The surface this binder covers is mostly helical, a patch of oily side chains with charged and polar ones around it, plus two short loop stretches. It belongs to a DUF732 domain-containing protein from a Mycobacterium species, and the binder is a minibinder of 79 residues. All structures and binding effects here are computed, not measured, and could be wrong.

Target sequence: MGRNILALTATIAAGIMLAGCGDGRDTAASSTTATTSVSPAEAIAKWGSDHFSSSLDDIGKDFTWIGGAMQGLDFTDARAACRDLDTNVNKLEAKLPTPDRVLTGHVSVVVENLREFSQRCQGLNPQTTEAQLQEMSSYRKQAETAMNEAVQMVKRAQQAS
Starting binder sequence: MSEEREKLKEKVIKKLQDILEKIRKLPGGNEKLEKYLEKLLENPDFSDEKLEAINGRLPSVIQFFILGEENSEFLSKIK

In silico complex, binder last:
Amino acid sequence: MGRNILALTATIAAGIMLAGCGDGRDTAASSTTATTSVSPAEAIAKWGSDHFSSSLDDIGKDFTWIGGAMQGLDFTDARAACRDLDTNVNKLEAKLPTPDRVLTGHVSVVVENLREFSQRCQGLNPQTTEAQLQEMSSYRKQAETAMNEAVQMVKRAQQAS
Amino acid sequence: MSEEREKLKEKVIKKLQDILEKIRKLPGGNEKLEKYLEKLLENPDFSDEKLEAINGRLPSVIQFFILGEENSEFLSKIK
Repeated sequence: MGRNILALTATIAAGIMLAGCGDGRDTAASSTTATTSVSPAEAIAKWGSDHFSSSLDDIGKDFTWIGGAMQGLDFTDARAACRDLDTNVNKLEAKLPTPDRVLTGHVSVVVENLREFSQRCQGLNPQTTEAQLQEMSSYRKQAETAMNEAVQMVKRAQQAS
Repeated sequence: MSEEREKLKEKVIKKLQDILEKIRKLPGGNEKLEKYLEKLLENPDFSDEKLEAINGRLPSVIQFFILGEENSEFLSKIK
């Protein structure tokens, strides 16, 4: 009993010493030499073209699909479109953080509000109330406002690059 | 096709026609909403789910159209 405990504790102690807390801090310190070669505008513009444009397009297509399904009173199709929107919101969230703290803030607000919208629209049915529809619309409008801020930041960065 | 479902379909068509007539009488009108209702009436082969929605929730039908149009315009609102 004591011999097995000693062997296990020795293994655990070695794992604790290998926790690597210093490696993460040294990585942050070394970034000072890398950041002098890339402007903030160039970083934002690249993130925009690599990630944001495709996400905006995919999300926009989902809203077109949701809108058409709602106008047709096709609740099964509307819920399917809302599930696709949730997938694309998760993909956009996975692209965070952006290279700029303010831009990250705007995109985070987009993700938060579109998630609230998608969760509710996945439950659309013939008994959905006007109040529920207006709540969904409020989340979409807040996401639109934040999306406009993000798009403007990306456009300004692209023009300055 | 059950007699009950056919009666429900007739009731729904009449509700849509009544709404369309009222909208046409409004000052200023709403051309997009009128065309939407006219399109629904042209193709009255409604699913049971659609019949239930229209029969039970007249204000909800209008709100689904409005919200649906606003959702479809998402990208156009992003400048």

In the starting model, the binder's helix 4 lies over the target's oily patch, which includes Phe63, Leu73 and Met147. Its helix 3 meets Phe75 and the loop at Pro126, and Tyr36 on helix 2 reaches Gln71. Each step below tests mutations on the best design so far.

Step 1 combines Glu49Tyr, Ser60Asn, Phe74Thr and Ile78Gln. Glu49 packs against the target's Phe75 and Pro126, and Ser60 only grazes Thr128. Phe74 sits among Ile59, Phe63, Arg140, Glu144 and Met147, while Ile78, near the chain end, meets Glu144, Met147 and Val151. Are these mutations expected to increase the affinity of the binder for the target?

Result: No; a large decrease is expected, and the starting design is kept. The model no longer places the binder with confidence, so there are no new contacts to read. A likely contributor is the swap of two oily side chains, Phe74 and Ile78, for polar ones, though the four changes can't be separated.

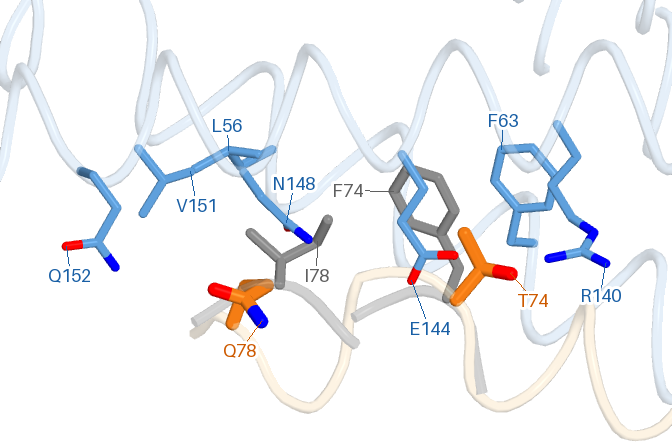
Phe74Thr and Ile78Gln near the target's Phe63, Arg140, Glu144 and Val151, with old side chains gray, new ones orange and target residues blue. In every panel, a dashed line is a polar contact in that particular model; a bond that most other predictions lack is treated as absent in the text.

Step 2 combines Tyr36Thr and Ser60Ala. On helix 2, Tyr36 packs on the target's Gln71, and its side chain hydrogen-bonds to that residue's backbone. Ser60, at the start of helix 4, has only a light touch on Thr128. What is the predicted binding outcome?

Result: No meaningful shift, so the starting design stays in place. Thr36 still packs on Gln71 but loses the hydrogen bond. Ala60 now packs on Glu130, and the binder's Phe65 gains contact with Leu73. These small gains may offset the lost bond.

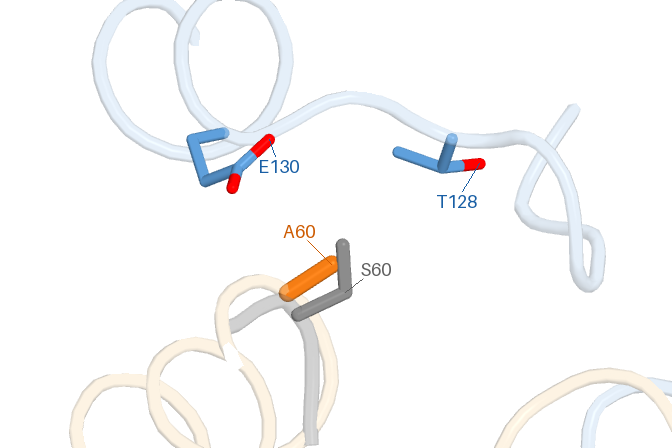
Ser60Ala beside the target's Thr128 and Glu130.

Step 3 combines Arg57Glu, Glu70Leu, Asn71Gly and Leu75Ala. Arg57, in the loop before helix 4, lightly touches the target's Pro126, Gln127 and Thr129. On helix 4, Glu70 forms a salt bridge with Arg140, Asn71 packs on Phe63 and hydrogen-bonds to Arg140, and Leu75 packs on Leu56 and Gly60. Do these mutations weaken the predicted interaction between the binder and the target?

Result: Yes, they weaken it greatly, and the starting design is kept. No reliable placement remains. Leu70 can't form a salt bridge with Arg140, and Gly71 and Ala75 offer less side chain to the surface; any of these losses could matter.

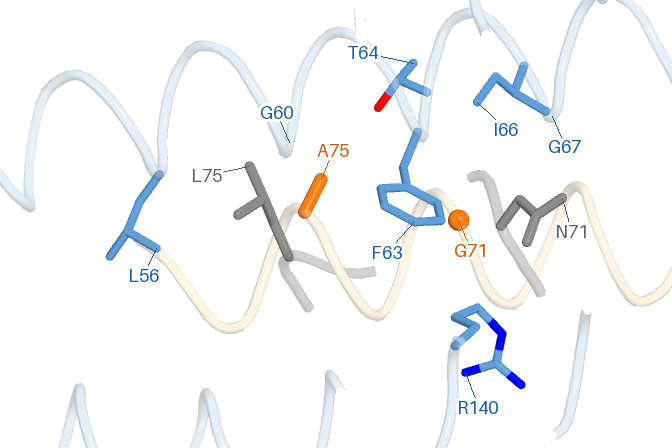
Asn71Gly and Leu75Ala near the target's Leu56, Gly60, Phe63 and Arg140.

Step 4 combines Tyr36Asn and Lys77Arg. Tyr36 has the Gln71 contacts described above. Lys77, late in helix 4, forms a salt bridge with the target's Glu144 despite the like charge of nearby Arg140, and its backbone hydrogen-bonds to Asn148. Choose one label for the predicted effect: beneficial, detrimental or neutral.

Result: Beneficial. This becomes the best design so far. Asn36 keeps both the packing and the hydrogen bond at Gln71. Arg77 keeps the salt bridge and the backbone bond, and also packs on Glu144, perhaps because its side chain is larger. Phe65 gains contact with Leu73. The share due to each mutation is unknown.

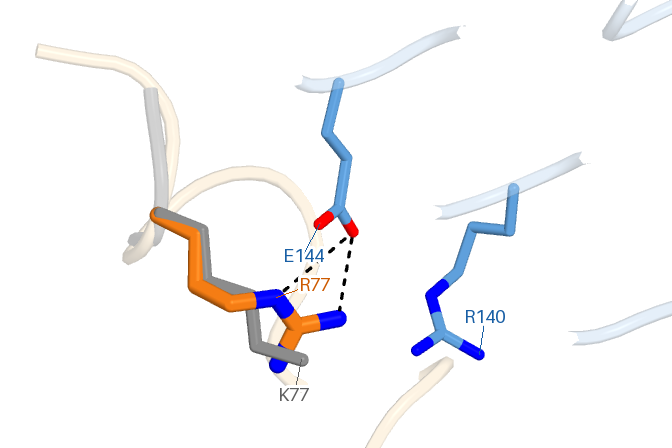
Lys77Arg near the target's Arg140 and Glu144.

Step 5 combines Glu49Asp, Lys50Glu, Ser60Val and Phe74Leu. Glu49 packs on the target's Phe75 and Pro126 and now also pairs with its Arg79. Lys50 packs on Leu73, with a side-chain hydrogen bond to the backbone of Gly72. Ser60 brushes the loop around Thr128, and Phe74 keeps its oily surroundings. How is the predicted thermodynamic favourability of binding affected?

Result: It goes down sharply, and the step 4 design is kept. The binder's placement is again uncertain. Leu74 is oily but smaller than Phe and not aromatic, which may leave its site less well filled; the reversed charge at position 50 is another candidate.

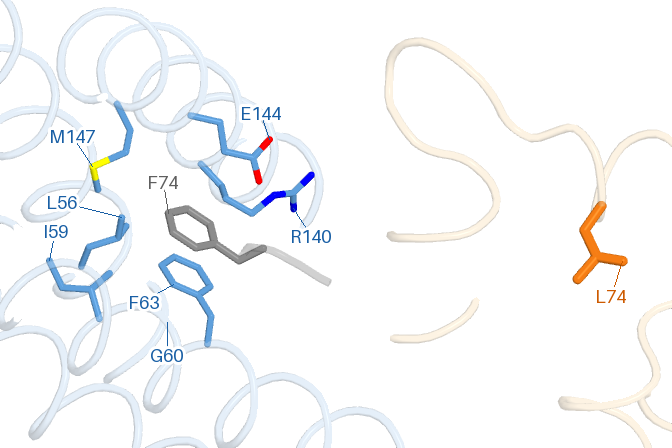
Phe74Leu, laid onto the earlier design's pose, near the target's Ile59, Phe63 and Met147.

Step 6 combines Glu49Val, Phe64Met, Phe65Thr and Asn71Tyr. Glu49 has the contacts just given. Phe64 packs into a cluster of the target's Met70, Leu73, Phe75, Leu124, Thr128 and Leu133, Phe65 packs on Gln71 and Leu73, and Asn71 meets Phe63 and Arg140. Are these mutations expected to increase affinity?

Result: No; a large decrease is expected, and the step 4 design stays. No dependable interface is modelled. The changes remove two aromatic rings and the charge at position 49, but the result doesn't show which loss counts most.

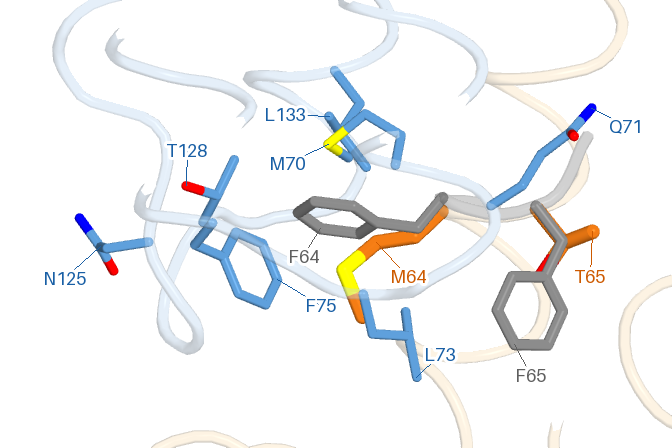
Phe64Met and Phe65Thr near the target's Met70, Gln71, Leu73 and Leu133.

Step 7 combines Glu49Asp, Lys50Gln, Phe64Ile and Asn71Ala. The old residues make the contacts described in steps 5 and 6. What is the predicted binding outcome?

Result: A large improvement, and the new best design so far. Asp49 still packs on Phe75 and Pro126 but loses the Arg79 pairing. Gln50 keeps both of Lys50's contacts. Ile64 still packs on Met70, Leu73, Phe75 and Leu133, while Ala71 makes only light contact. Since contacts are mostly kept or lost, they don't explain the size of the gain.

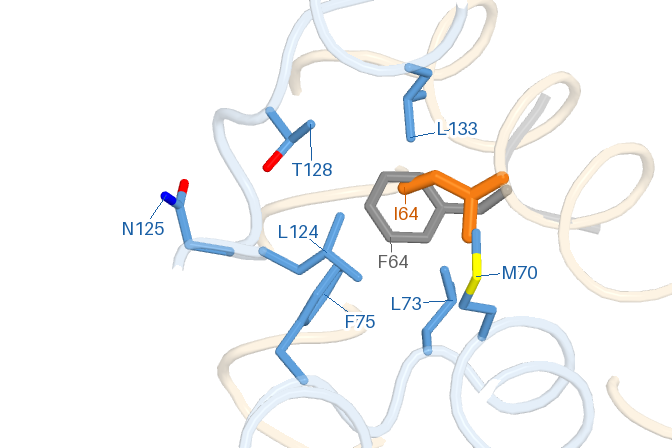
Phe64Ile near the target's Met70, Leu73, Phe75 and Leu133.

Step 8 combines Asn36Gln, Ala53Ile, Gln63Tyr and Ser72Thr. Asn36 bonds to and packs on the target's Gln71, Ala53 packs on Phe75 and Pro126, Gln63 on Glu130 and Leu133, and Ser72 on Gly67. Do these mutations weaken the predicted interaction?

Result: Yes, markedly, and the step 7 design is kept. Tyr63 gains contact with Gln134, including a hydrogen bond, and Thr72 still packs on Gly67. But Gln36 and Ile53 make only slight contact, and the neighbouring Asp49 and Glu52 lose their packing. The bulkier Ile53 may crowd helix 3 away from the target.

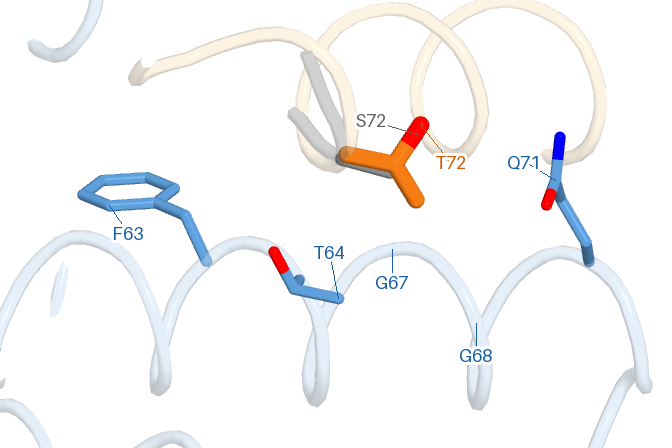
Ser72Thr beside the target's Phe63, Gly67 and Gln71.

Step 9 combines Ala71Pro and Arg77Asp. Ala71 lightly touches the target's Phe63, Thr64, Gly67 and Arg140, while Arg77 packs on and pairs with Glu144 and its backbone bonds to Asn148. Choose one label for the predicted effect: beneficial, detrimental or neutral.

Result: Detrimental, strongly so. The step 7 design remains the best, as the new one has no trustworthy placement. Proline tends to disrupt a helix, and Asp77 would put a negative charge near Glu144; either could be responsible.

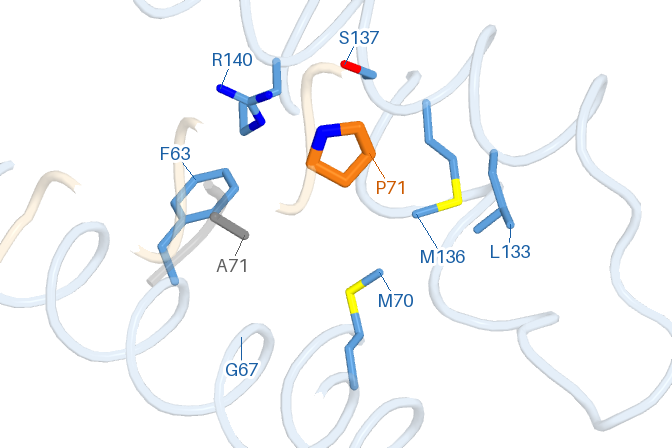
Ala71Pro, laid onto the earlier design's pose, near the target's Phe63, Gly67 and Arg140.

Step 10 combines Arg57Asn and Ser60Ala. Arg57 packs on the target's Gln127 and Thr129, and its side chain bonds to the backbone of Gln127. Ser60 now hydrogen-bonds to the backbone of Thr128 and Glu130. How is the predicted thermodynamic favourability of binding affected?

Result: It goes up, and this design becomes the best so far. Asn57 bonds to the backbone of Pro126 and Thr128 instead. Ala60 gives up its hydrogen bonds and only grazes the loop, and Ser72 loses Gly67. The new bonds made by Asn57 may help, but the two mutations weren't separated.

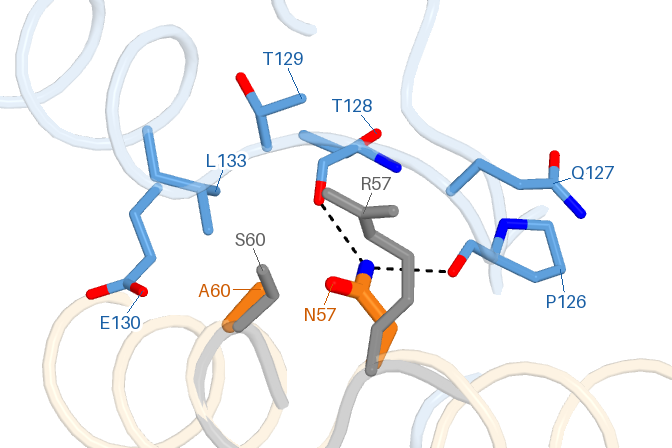
Arg57Asn and Ser60Ala near the target's Pro126, Gln127, Thr128, Thr129, Glu130 and Leu133.

Step 11 combines Lys32Phe and Lys79Arg. Lys32, on helix 2, has no steady target contact. Lys79, the last residue, uses its backbone to hydrogen-bond with the target's Asn148, Gln152 and Lys155. Are these mutations expected to increase affinity?

Result: No; no change is expected, and the step 10 design is kept. Phe32 still makes no steady contact, and Arg79 keeps the backbone bonds to Asn148 and Lys155. Both side chains at 79 are positively charged, which fits the small effect.

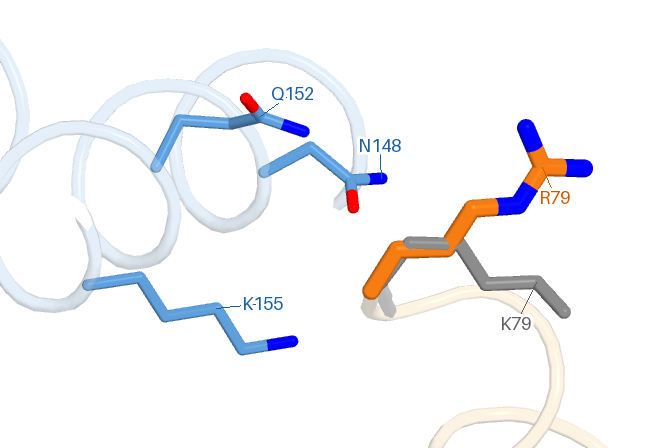
Lys79Arg near the target's Asn148, Gln152 and Lys155.

Step 12 combines Asp49Asn, Gln63Arg, Leu67Ala and Leu75Gln. Asp49 packs on the target's Phe75 and Pro126, Gln63 on Glu130, Leu67 on Leu133 and Ser137, and Leu75 on Leu56 and Gly60. What is the predicted binding outcome?

Result: A large reduction, so the step 10 design stays. Arg63 still packs on Glu130, but Asn49 barely reaches Thr76, Ala67 loses Ser137 and Gln75 loses Leu56. Glu52 also loses its contacts with Pro126 and Gln127. Trimming or replacing two leucines probably costs oily contact, though Asp49Asn may contribute as well.

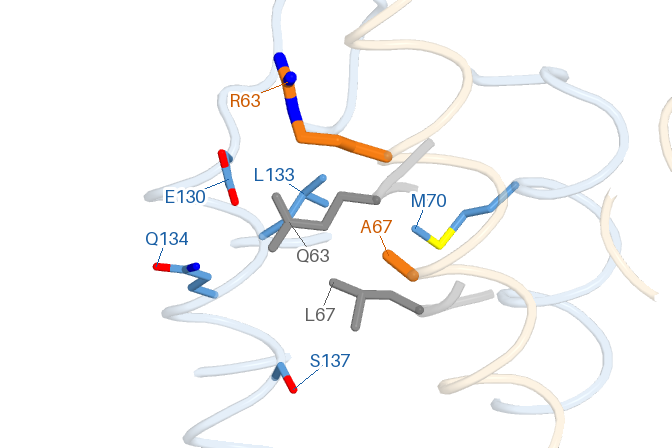
Gln63Arg and Leu67Ala near the target's Glu130, Leu133 and Ser137.

Step 13 combines Ile23Ala and Lys79Arg. Ile23, on helix 1, has no steady target contact, and Lys79 has the backbone bonds seen in step 11. Do these mutations weaken the predicted interaction?

Result: No, it is essentially unaffected, and the step 10 design is kept. Ala23 also stays clear of the target, and Arg79 again keeps Asn148 and Lys155 but not Gln152. Changes away from the interface can plausibly pass with little effect.

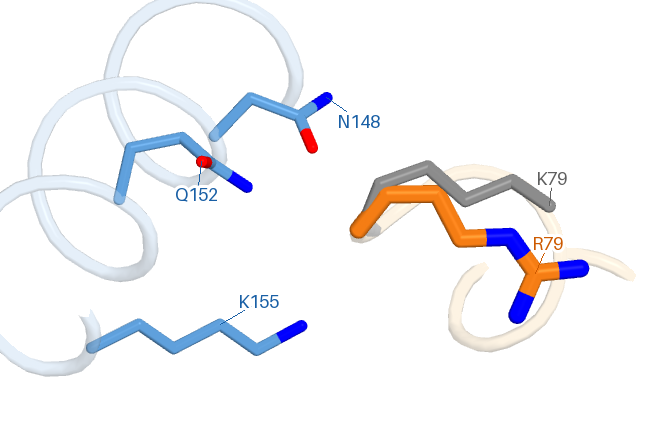
Lys79Arg, here paired with Ile23Ala, near the target's Asn148, Gln152 and Lys155.

Step 14 combines Asn36Thr and Leu40Tyr. Asn36 packs on and bonds to the target's Gln71, which Leu40, further along helix 2, only skims. Choose one label for the predicted effect: beneficial, detrimental or neutral.

Result: Neutral, and the step 10 design stays. Thr36 keeps only a faint contact, whereas Tyr40 packs on Gly72 and Leu73 and hydrogen-bonds to the backbone of Gln71, Gly72 and Leu73. The gain at 40 may simply balance the loss at 36.

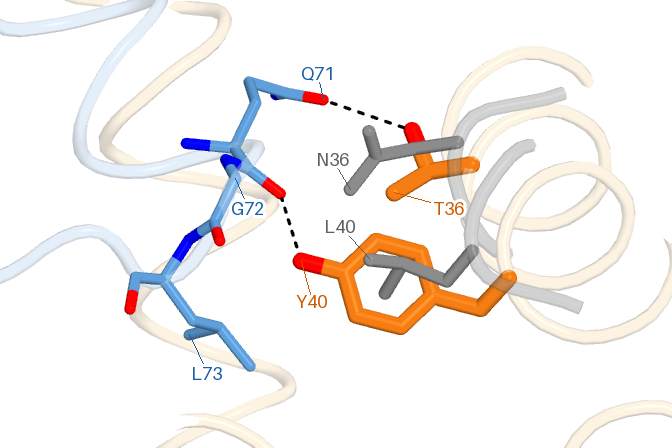
Leu40Tyr and Asn36Thr near the target's Gln71, Gly72 and Leu73.

Step 15 combines Ala71Glu and Lys79Arg. Ala71 makes only light contacts around the target's Phe63 and Arg140, and Lys79 has its usual backbone bonds. How is the predicted thermodynamic favourability of binding affected?

Result: It is unaffected, and the step 10 design is kept. Glu71 forms a salt bridge with Arg140 and packs on Phe63 and Phe117. However, Phe74 loses Ile59, Arg77 loses its backbone bond to Asn148, and Arg79 keeps only Lys155. The new charge pairing may be offset by these losses.

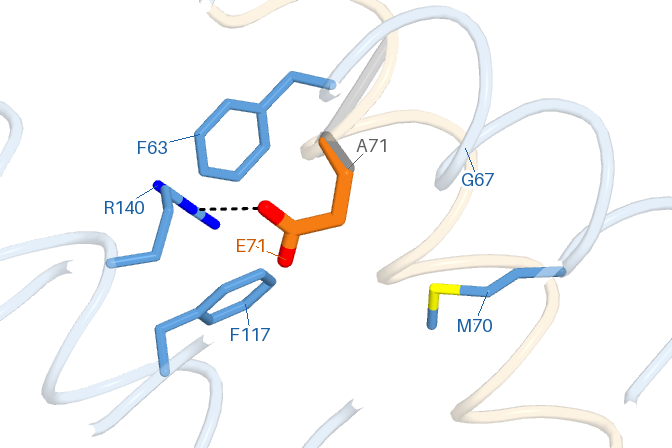
Ala71Glu near the target's Phe63, Phe117 and Arg140.

Step 16 combines Leu40Asp and Arg77Lys. Leu40 skims the target's Gln71, while Arg77 packs on and pairs with Glu144 and its backbone bonds to Asn148. Are these mutations expected to increase affinity?

Result: No; a large decrease is expected, and the step 10 design stays. Asp40 and Lys77 have no steady contact, Asn36 loses Gln71 and Asp49 loses Phe75; Pro59 gains Glu130. Lysine keeps the positive charge, so charge alone doesn't explain the loss at 77, and Asp40 may share the blame.

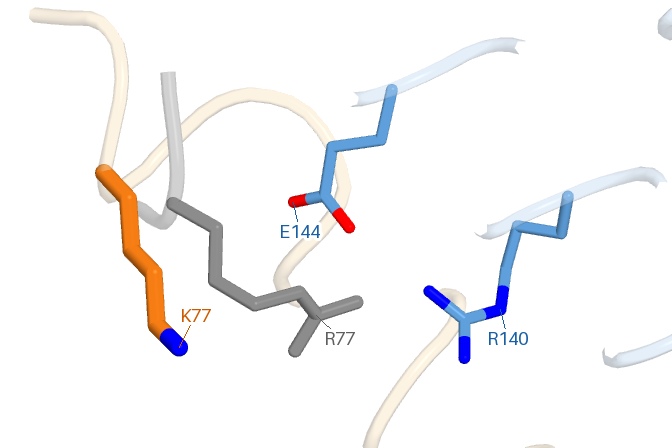
Arg77Lys near the target's Arg140 and Glu144.

Step 17 combines Asp49Ser and Phe74Leu. Asp49 packs on the target's Phe75 and Pro126, and Phe74 on Ile59, Phe63, Glu144 and Met147. What is the predicted binding outcome?

Result: A large reduction, with no confident placement of the binder, so the step 10 design is kept. The smaller, non-aromatic Leu74 may fill its site less well, but the loss of charge at 49 can't be ruled out.

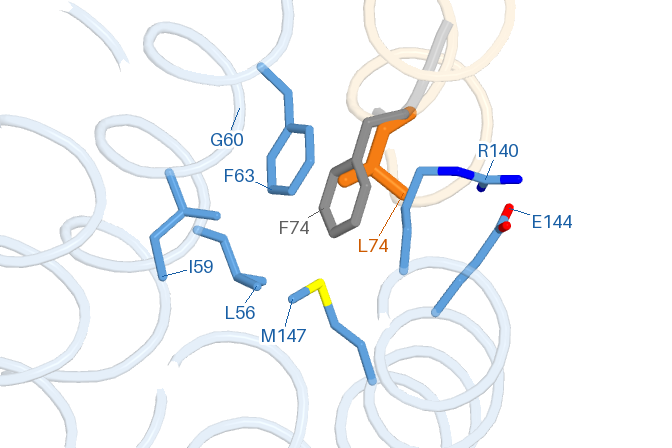
Phe74Leu near the target's Ile59, Phe63, Glu144 and Met147.

The step 10 design is therefore the best overall, and it is predicted to bind far better than the starting one. It carries Tyr36Asn, Glu49Asp, Lys50Gln, Arg57Asn, Ser60Ala, Phe64Ile, Asn71Ala and Lys77Arg.

Final binder sequence: MSEEREKLKEKVIKKLQDILEKIRKLPGGNEKLEKNLEKLLENPDFSDDQLEAINGNLPAVIQIFILGEEASEFLSRIK

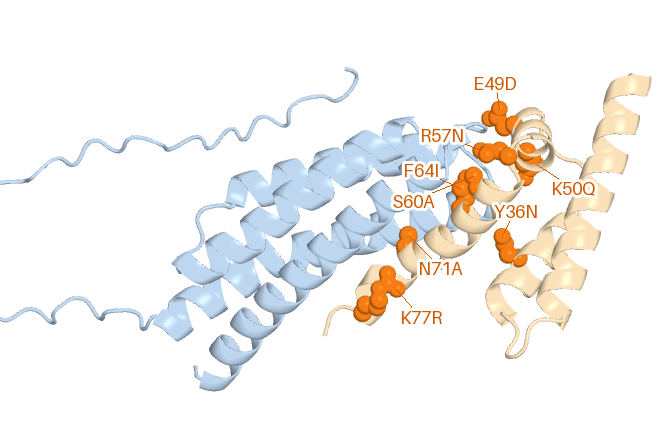
The whole final complex, with the target pale blue, the binder pale orange and the side chains that differ from the start shown as orange spheres.

What does this target want from a binder? The predictions favor an oily face on helix 4. The binder's Phe74 sits by the target's Ile59, Phe63 and Met147, and every design that replaced it, with Thr or Leu, fared far worse, always alongside other mutations. Leu67 and Leu75 also look worth keeping, on similarly shared evidence. Position 64 accepts Ile in the best design, so an aromatic ring isn't essential there.

Around that face, polar and charged binder groups should match their partners on the target: Arg77 with Glu144, Glu70 with Arg140, and Asn36 with the backbone of Gln71. On helix 3, Asp49 and a small Ala53 accompany the best result by Phe75 and Pro126, while Asn57 suits the nearby loop. Position 71 tolerates Ala or Glu, and position 79 tolerates Arg.

The predictions advise against proline at 71, a negative charge at 77, and polar replacements in the oily patch. Because mutations were always tested together, these are leads to test one at a time, not settled rules.